Designing a minibinder against a Bacillaceae PD(D/E)XK endonuclease domain-containing protein

The chemical problem at this site was its mixed surface, with phenylalanines and isoleucines lying among acidic side chains and exposed loop backbone. A binder had to cover the greasy parts without leaving the polar groups stripped of water and unpaired. The target was a PD(D/E)XK endonuclease domain-containing protein from Bacillaceae, possibly just one domain of it, and the binder was a helical miniprotein of 70 residues.

Target sequence: MNRYNQFDAVKKVCEILKDCGFEVARVSNPNAESDITITFNDKKANVLVRHLEKDHAYKNSPRTYKIYKVEAFDTYEERNNGLKSIDFVIGYNFNDDCFACIPINEYKDKRSTVIHEKEDTRHEYYNSFIALEEFI

Starting binder: MNIEEIERIVKNAKNMSAEEFEKALLEIIRYYVDKGDEEEALHYYNKLFVEAKKKGVDVEKIKEVLYLIR

Computed backbone of the complex, before any changes:
């Protein structure tokens, strides 16, 4: 199966975060803008969970590593609201069992962000919570 | 350092002193960096990072080693 629903992605991301020692809560309000909240001490981060998708342009790339994208917002209005209320976007890929943790500022001028597996574009966010270090 | 030691450290991390934990974490990261295994180095850094922050461990030396493979 090459796809999974949003609910499964939220569950998996919560499991990964808990296994790494984070305190997490799923946001149960269907009207809420975030999917989970991460807490460390008195700090809270609002997290949007999405799919980490293989970029279709990958087939034409001369690169030997995988290229992904995370489409966080359907519209620019949603992005604008997200910029005010979301701290991180976490994308998960069920087929490759990998994730990306992306600061919301990467979406300041776009709705979708490209992540490279090994080097170049935003690879520091691949399979890494290094972006969360300044938060906790 | 070997895989069995690494898994023991992960399981016992909460019970280690900050000094013991810092040394162990650095050794784990160095082990995988020396093998050129970026994914496993990041995996264990992620897995132990919250405990490092709880213990007050300064991870900057560890990040310097980690960033050599990024």
């Amino acid at each position: 199966m090459n796809r999974y629903n949003q609910f499964d992605a939220v569950k998996k991301v919560c499991e990964i975060l808990k296994d790494c020692g984070f305190e997490v809560a799923r946001v149960s309000n269907p009207n809420a803008e975030s999917d989970i909240t991460i807490t460390f001490n008195d700090k809270k981060a609002n997290v949007l969970v999405r799919h980490l998708e293989k970029d279709h342009a990958y087939k034409n790339s001369p690169r030997t590593y995988k290229i992904y994208k995370v489409e966080a917002f359907d519209t620019y209005e949603e992005r604008n609201n997200g910029l005010k209320s979301i701290d991180f976007v976490i994308g998960y890929n069920f087929n490759d069992d990998c994730f990306a943790c992306i600061p919301i500022n990467e979406y300041k001028d776009k709705r979708s962000t490209v992540i490279h597996e090994k080097e170049d574009t935003r690879h520091e966010y691949y399979n890494s919570f290094i972006a969360l270090e300044e938060f906790i | 350092m070997n895989i069995e030691e690494i898994e023991r450290i992960v399981k016992n991390a909460k019970n280690m002193s900050a000094e013991e934990f810092e040394k162990a974490l650095l050794e784990i990261i160095r082990y995988y960096v020396d093998k050129g295994d970026e994914e496993e180095a990041l995996h264990y850094y992620n897995k132990l990072f919250v405990e490092a922050k709880k213990k007050g461990v300064d991870v900057e030396k560890i990040k310097e080693v980690l960033y050599l493979i990024r």

None of these binders was made or assayed; all structures and outcomes were computed. A script chose the swaps, always in the binder, and each variant was compared with the template, meaning the best design so far. Swaps were carried forward only when the variant beat it.

The computed result for Arg70Gly was weaker binding. At the binder's tail, the arginine had rested against target His123 and hydrogen-bonded to its backbone. Glycine has no side chain to offer, which may explain the loss, though the variant could not be placed reliably.

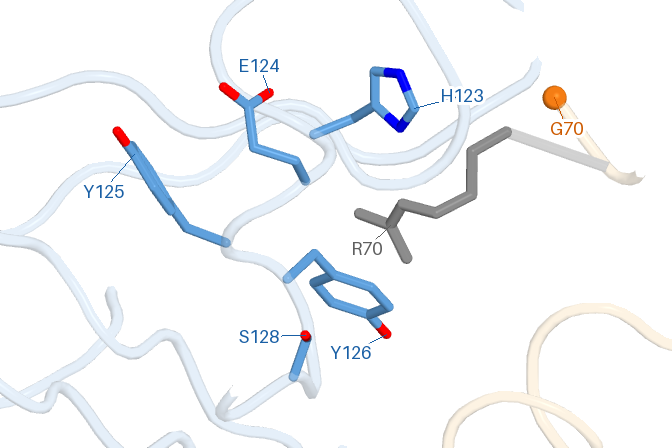
Arg70Gly laid onto the template's pose near target His123 and Glu124, with the old side chain gray, the new residue orange and the target blue. The close-ups each come from a single predicted structure, whose polar contacts are dashed; a bond that most other predictions lack is treated as absent in the text.

The model said Lys53Leu with Lys54Arg weakened the interface. Both lysines, on binder helix 3, had leaned on target Phe40, and Lys53 also reached target Ile136. Lysine's long carbon chain can serve as a hydrophobic contact, but with two swaps and no trustworthy pose, the cause stayed open.

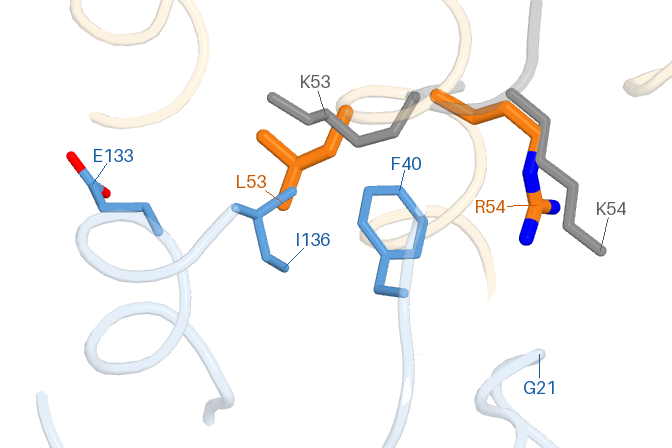
Lys53Leu and Lys54Arg with target Gly21, Phe40, Glu133 and Ile136.

Predicted binding with Val50Ile and Arg70Phe worsened. The valine, on helix 3, had nestled against target Gly21, Phe22 and Phe40. Isoleucine may have crowded that spot, and a phenylalanine side chain cannot hydrogen-bond as arginine does, but the new geometry was too uncertain to check either idea.

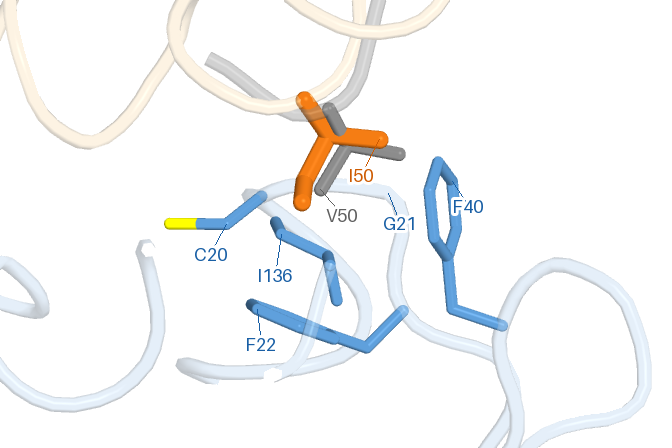
Val50Ile with target Gly21, Phe22 and Phe40.

For the Tyr45Phe variant, modelled affinity stayed about level with the template. Removing the hydroxyl from this helix 3 residue cost its hydrogen bond and packing with target Glu133, and binder Phe49 left target Phe22. The new ring and binder Lys63 both picked up target Ile130, perhaps in compensation.

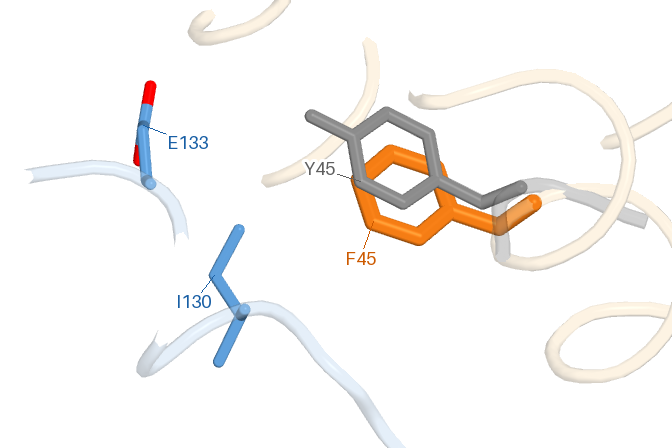
Tyr45Phe with target Ile130 and Glu133.

Glu39Tyr with Lys47Tyr was predicted to be roughly binding-neutral. On helix 3, the glutamate had sat near the like charge of target Glu117, while the lysine formed a salt bridge with target Asp19. Removing a repulsion and an attraction together might have cancelled out, although no dependable pose supported that reading.

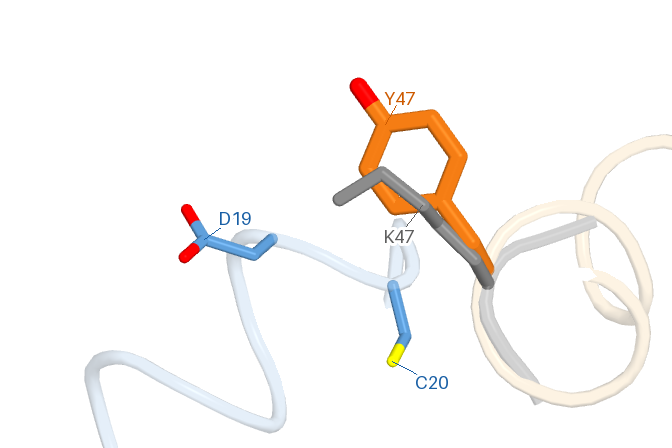
Lys47Tyr with target Asp19 and Cys20.

For Leu66Tyr with Arg70Trp, computed binding was about steady. The helix 4 leucine had only grazed target Ile130, whereas tyrosine packed against it and target Glu124. Tryptophan lay against target Lys118 and His123 but gave up the backbone hydrogen bond. Binder Lys53 and Val59 also gained contacts with target Glu133, yet the extra contact brought no clear benefit, and the starting design remained the template.

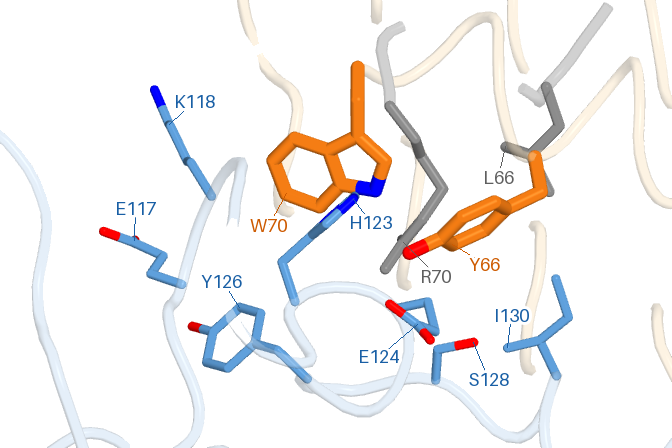
Leu66Tyr and Arg70Trp with target Lys118, His123, Glu124 and Ile130.

The computed result for Phe49Leu with Glu60Lys was much tighter binding, and this variant became the template. On helix 3, the phenylalanine had touched target Phe22, Glu133 and Ile136, and leucine traded Ile136 for target Phe129. Binder Lys53 gained packing and a backbone hydrogen bond at target Glu133, binder Lys63 reached target Ile130, and binder Glu39 no longer sat close to target Glu117. Position 60, on helix 4, made no lasting contact before or after. Leucine may have seated better among the aromatic rings, and the charge reversal may have suited the acidic surface from a distance, but neither swap could be credited alone.

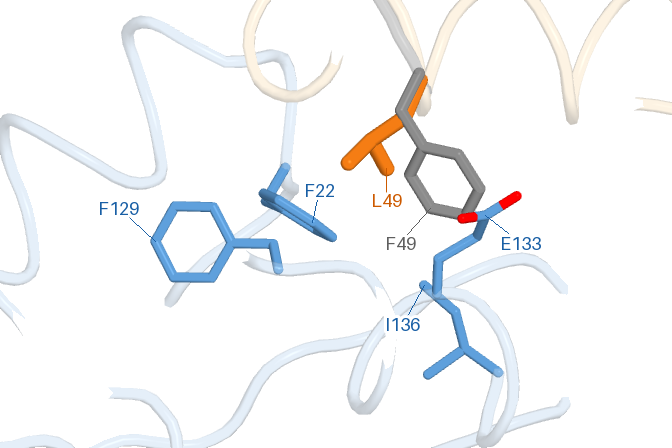
Phe49Leu with target Phe22, Phe129, Glu133 and Ile136.

The model said Leu49Met with Lys53Glu greatly weakened the interface. The swaps replaced the leucine lying against target Phe22 and Phe129 and put an acid where lysine had bonded to the backbone of target Glu133. Charge repulsion was a plausible cause, but no reliable pose emerged.

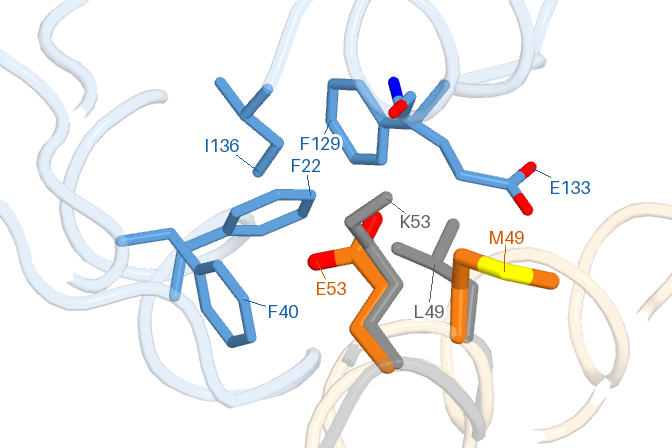
Leu49Met and Lys53Glu laid onto the template's pose, with target Phe22, Phe40, Phe129 and Glu133.

Predicted binding with Glu38Gly and Lys53His worsened sharply. Histidine kept the packing against target Phe40, Glu133 and Ile136 but lost the backbone hydrogen bond, and binder Leu49 came off target Phe22. The glutamate had only brushed target Lys118 and His123, and glycine made no steady contact. Histidine's shorter reach or glycine's loosening of helix 3 could have been responsible.

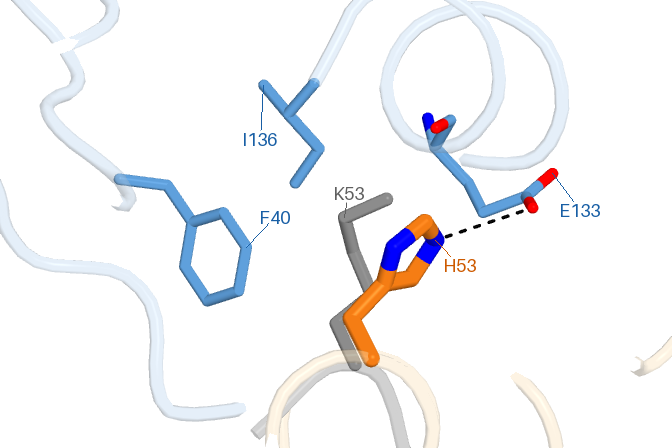
Lys53His with target Phe40, Glu133 and Ile136.

For the Tyr45Phe and Leu49Phe variant, modelled affinity fell far below the template. Position 45 again lost its hydrogen bond to target Glu133, while the ring at 49 gained target Leu132 and Ile136 but missed Phe129. Binder Lys63 lost its salt bridge to target Glu134, and binder Arg70 its bonds to the backbone of target His123 and Glu124. Since Tyr45Phe alone had been tolerated, albeit on the earlier template, the bulkier residue at 49 seemed the likelier cause.

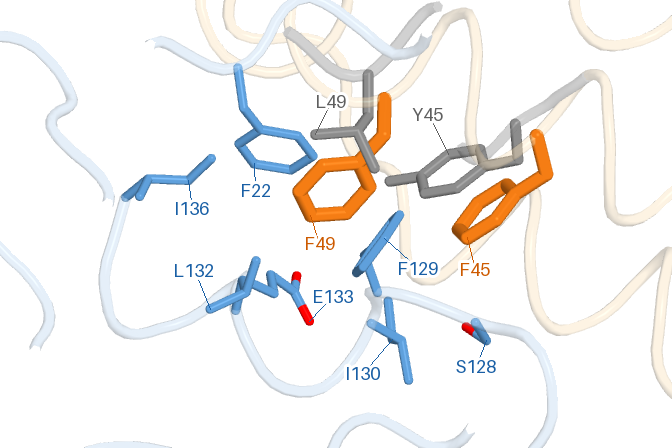
Tyr45Phe and Leu49Phe with target Phe22, Phe129, Ile130, Leu132 and Glu133.

Leu66Gln was a large loss for predicted binding. The leucine had hardly touched target Ile130, and glutamine found no steady partner. The whole pose shifted, separating binder Leu49 from target Phe22, and binder Lys63 from target Ile130 and Glu134. With tyrosine tolerated earlier, position 66 may have needed hydrophobic bulk to hold helix 4 in place.

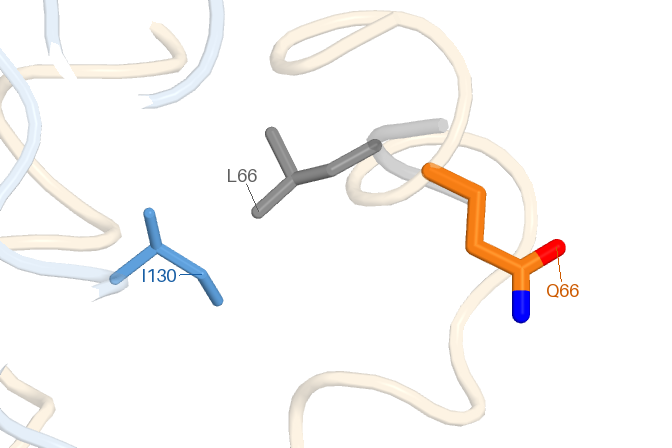
Leu66Gln with target Ile130.

For Leu42Ala, computed binding was far lower. This helix 3 leucine had packed against Asn127 in a target loop. Alanine was probably too short to fill that space, although its placement could not be established.

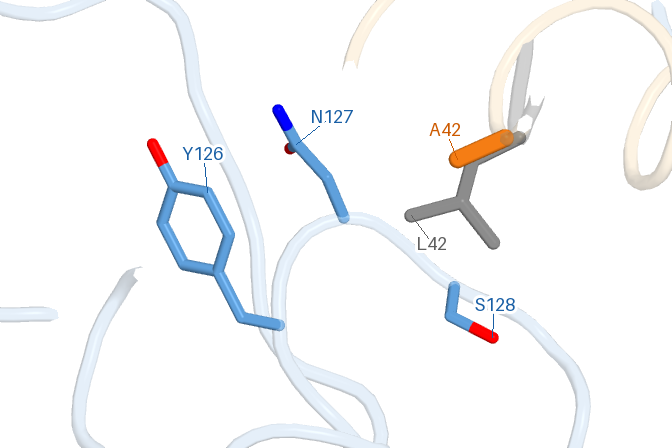
Leu42Ala with target Tyr126, Asn127 and Ser128.

The computed result for Ile28Val with Lys60Glu was much weaker binding. Position 28, on helix 2, had no steady target contact either way. The restored glutamate came near the like charge of target Glu133, while binder Leu49 lost target Phe22 and binder Lys63 lost target Glu134. This suggested that charge at 60 mattered, though valine could also have disturbed the binder's own packing.

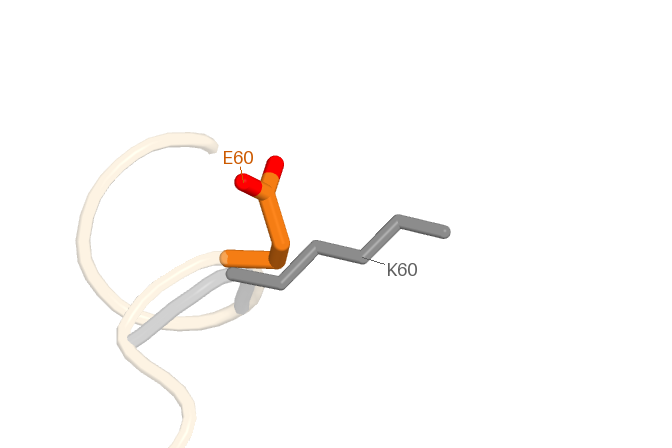
Lys60Glu, with no target residue near enough to draw.

The model said Lys47Asn weakened the interface severely. Both side chains merely skimmed target Asp19 and Cys20, so local contacts did not explain it. Elsewhere, binder Lys53 gained a salt bridge to target Glu133, but binder Tyr45 lost its hydrogen bond to that residue and binder Leu49 left target Phe22. Losing a positive charge may have altered how the helix settled.

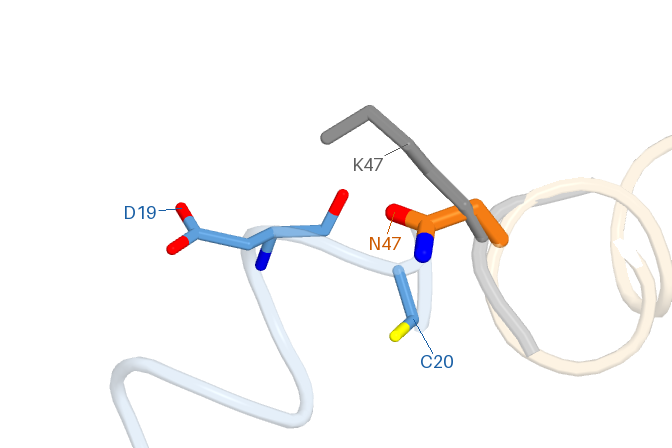
Lys47Asn with target Asp19 and Cys20.

Predicted binding with Glu38Ala and Asn46Arg worsened greatly. The glutamate had been peripheral, but the helix 3 asparagine had hydrogen-bonded to the backbone of target Asn127 and Phe129 and packed against the latter. A compact amide suits such close pairing, and arginine was probably too long, though the variant yielded no credible pose.

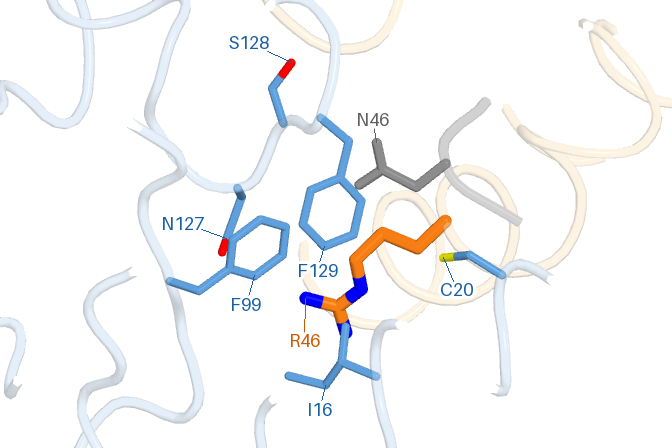
Asn46Arg with target Asn127, Ser128 and Phe129.

For the Leu42Val and Val50Leu variant, modelled affinity fell steeply. The swaps shortened the side chain against target Asn127 and enlarged the one against target Gly21 and Phe22. The pose was unresolved, but the result echoed the earlier losses with a smaller residue at 42 or a larger one at 50.

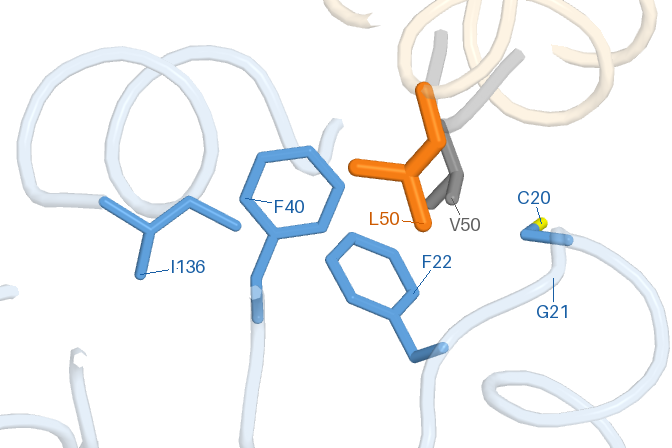
Val50Leu with target Gly21, Phe22 and Phe40.

Glu39Gln was a gain for predicted binding, and it was kept. The glutamate had scarcely reached target Asn127, whereas glutamine hydrogen-bonded to it and packed against target Tyr126. The amide is similar in size but uncharged and able to donate hydrogen bonds, which probably let it settle on this loop without repelling target Glu117.

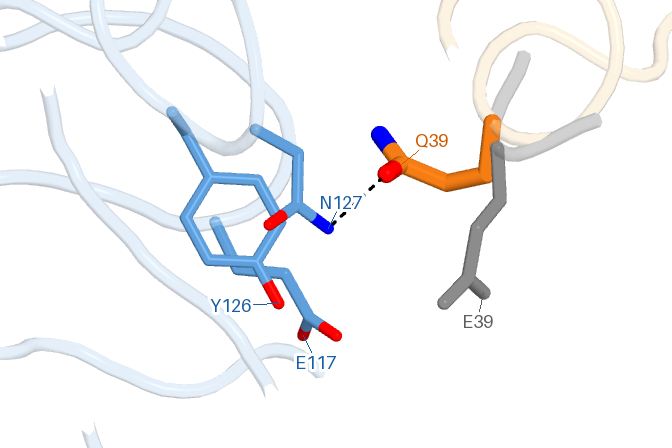
Glu39Gln with target Glu117, Tyr126 and Asn127.

That variant was the best overall. It carried Glu39Gln, Phe49Leu and Glu60Lys, had a confidently modelled interface, and was predicted to bind far better than the start.

Final binder: MNIEEIERIVKNAKNMSAEEFEKALLEIIRYYVDKGDEQEALHYYNKLLVEAKKKGVDVKKIKEVLYLIR

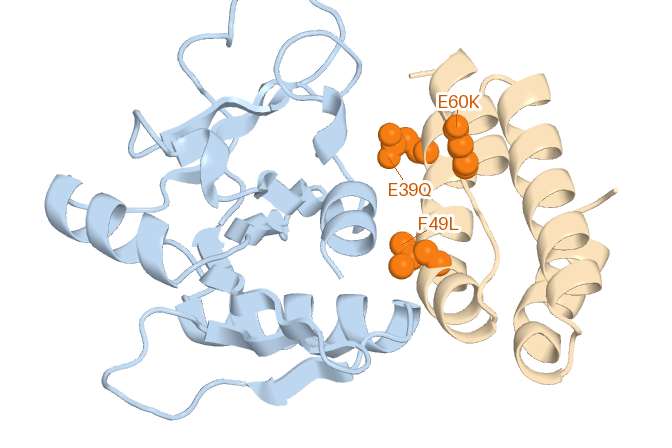
The final complex, with the target pale blue, the binder pale orange and the side chains changed by Glu39Gln, Phe49Leu and Glu60Lys as orange spheres.

The predictions favored an interface carried mainly by binder helix 3, with modest aliphatic side chains at its centre: Leu49 against target Phe22 and Phe129, and Val50 against target Gly21 and Phe22. Neutral amides at binder positions 39 and 46 suited the target stretch from Tyr126 to Phe129. Binder Tyr45, Lys53 and Lys63 surrounded target Glu133, although the tyrosine hydroxyl was dispensable in the starting design. Binder Lys53 and Lys54 covered target Phe40, and binder Arg70 held the backbone of target His123 and Glu124.

The predictions also favored keeping the binder's leucines at 42 and 66 and lysines at 47 and 60, despite their sparse direct contacts. Single swaps argued against shrinking 42, putting a polar amide at 47 or 66, removing the side chain at 70, or leaving an acid at 39. Paired swaps argued, less firmly, against extra bulk at 46, 49 or 50, replacing the lysine at 53, and an acid at 60.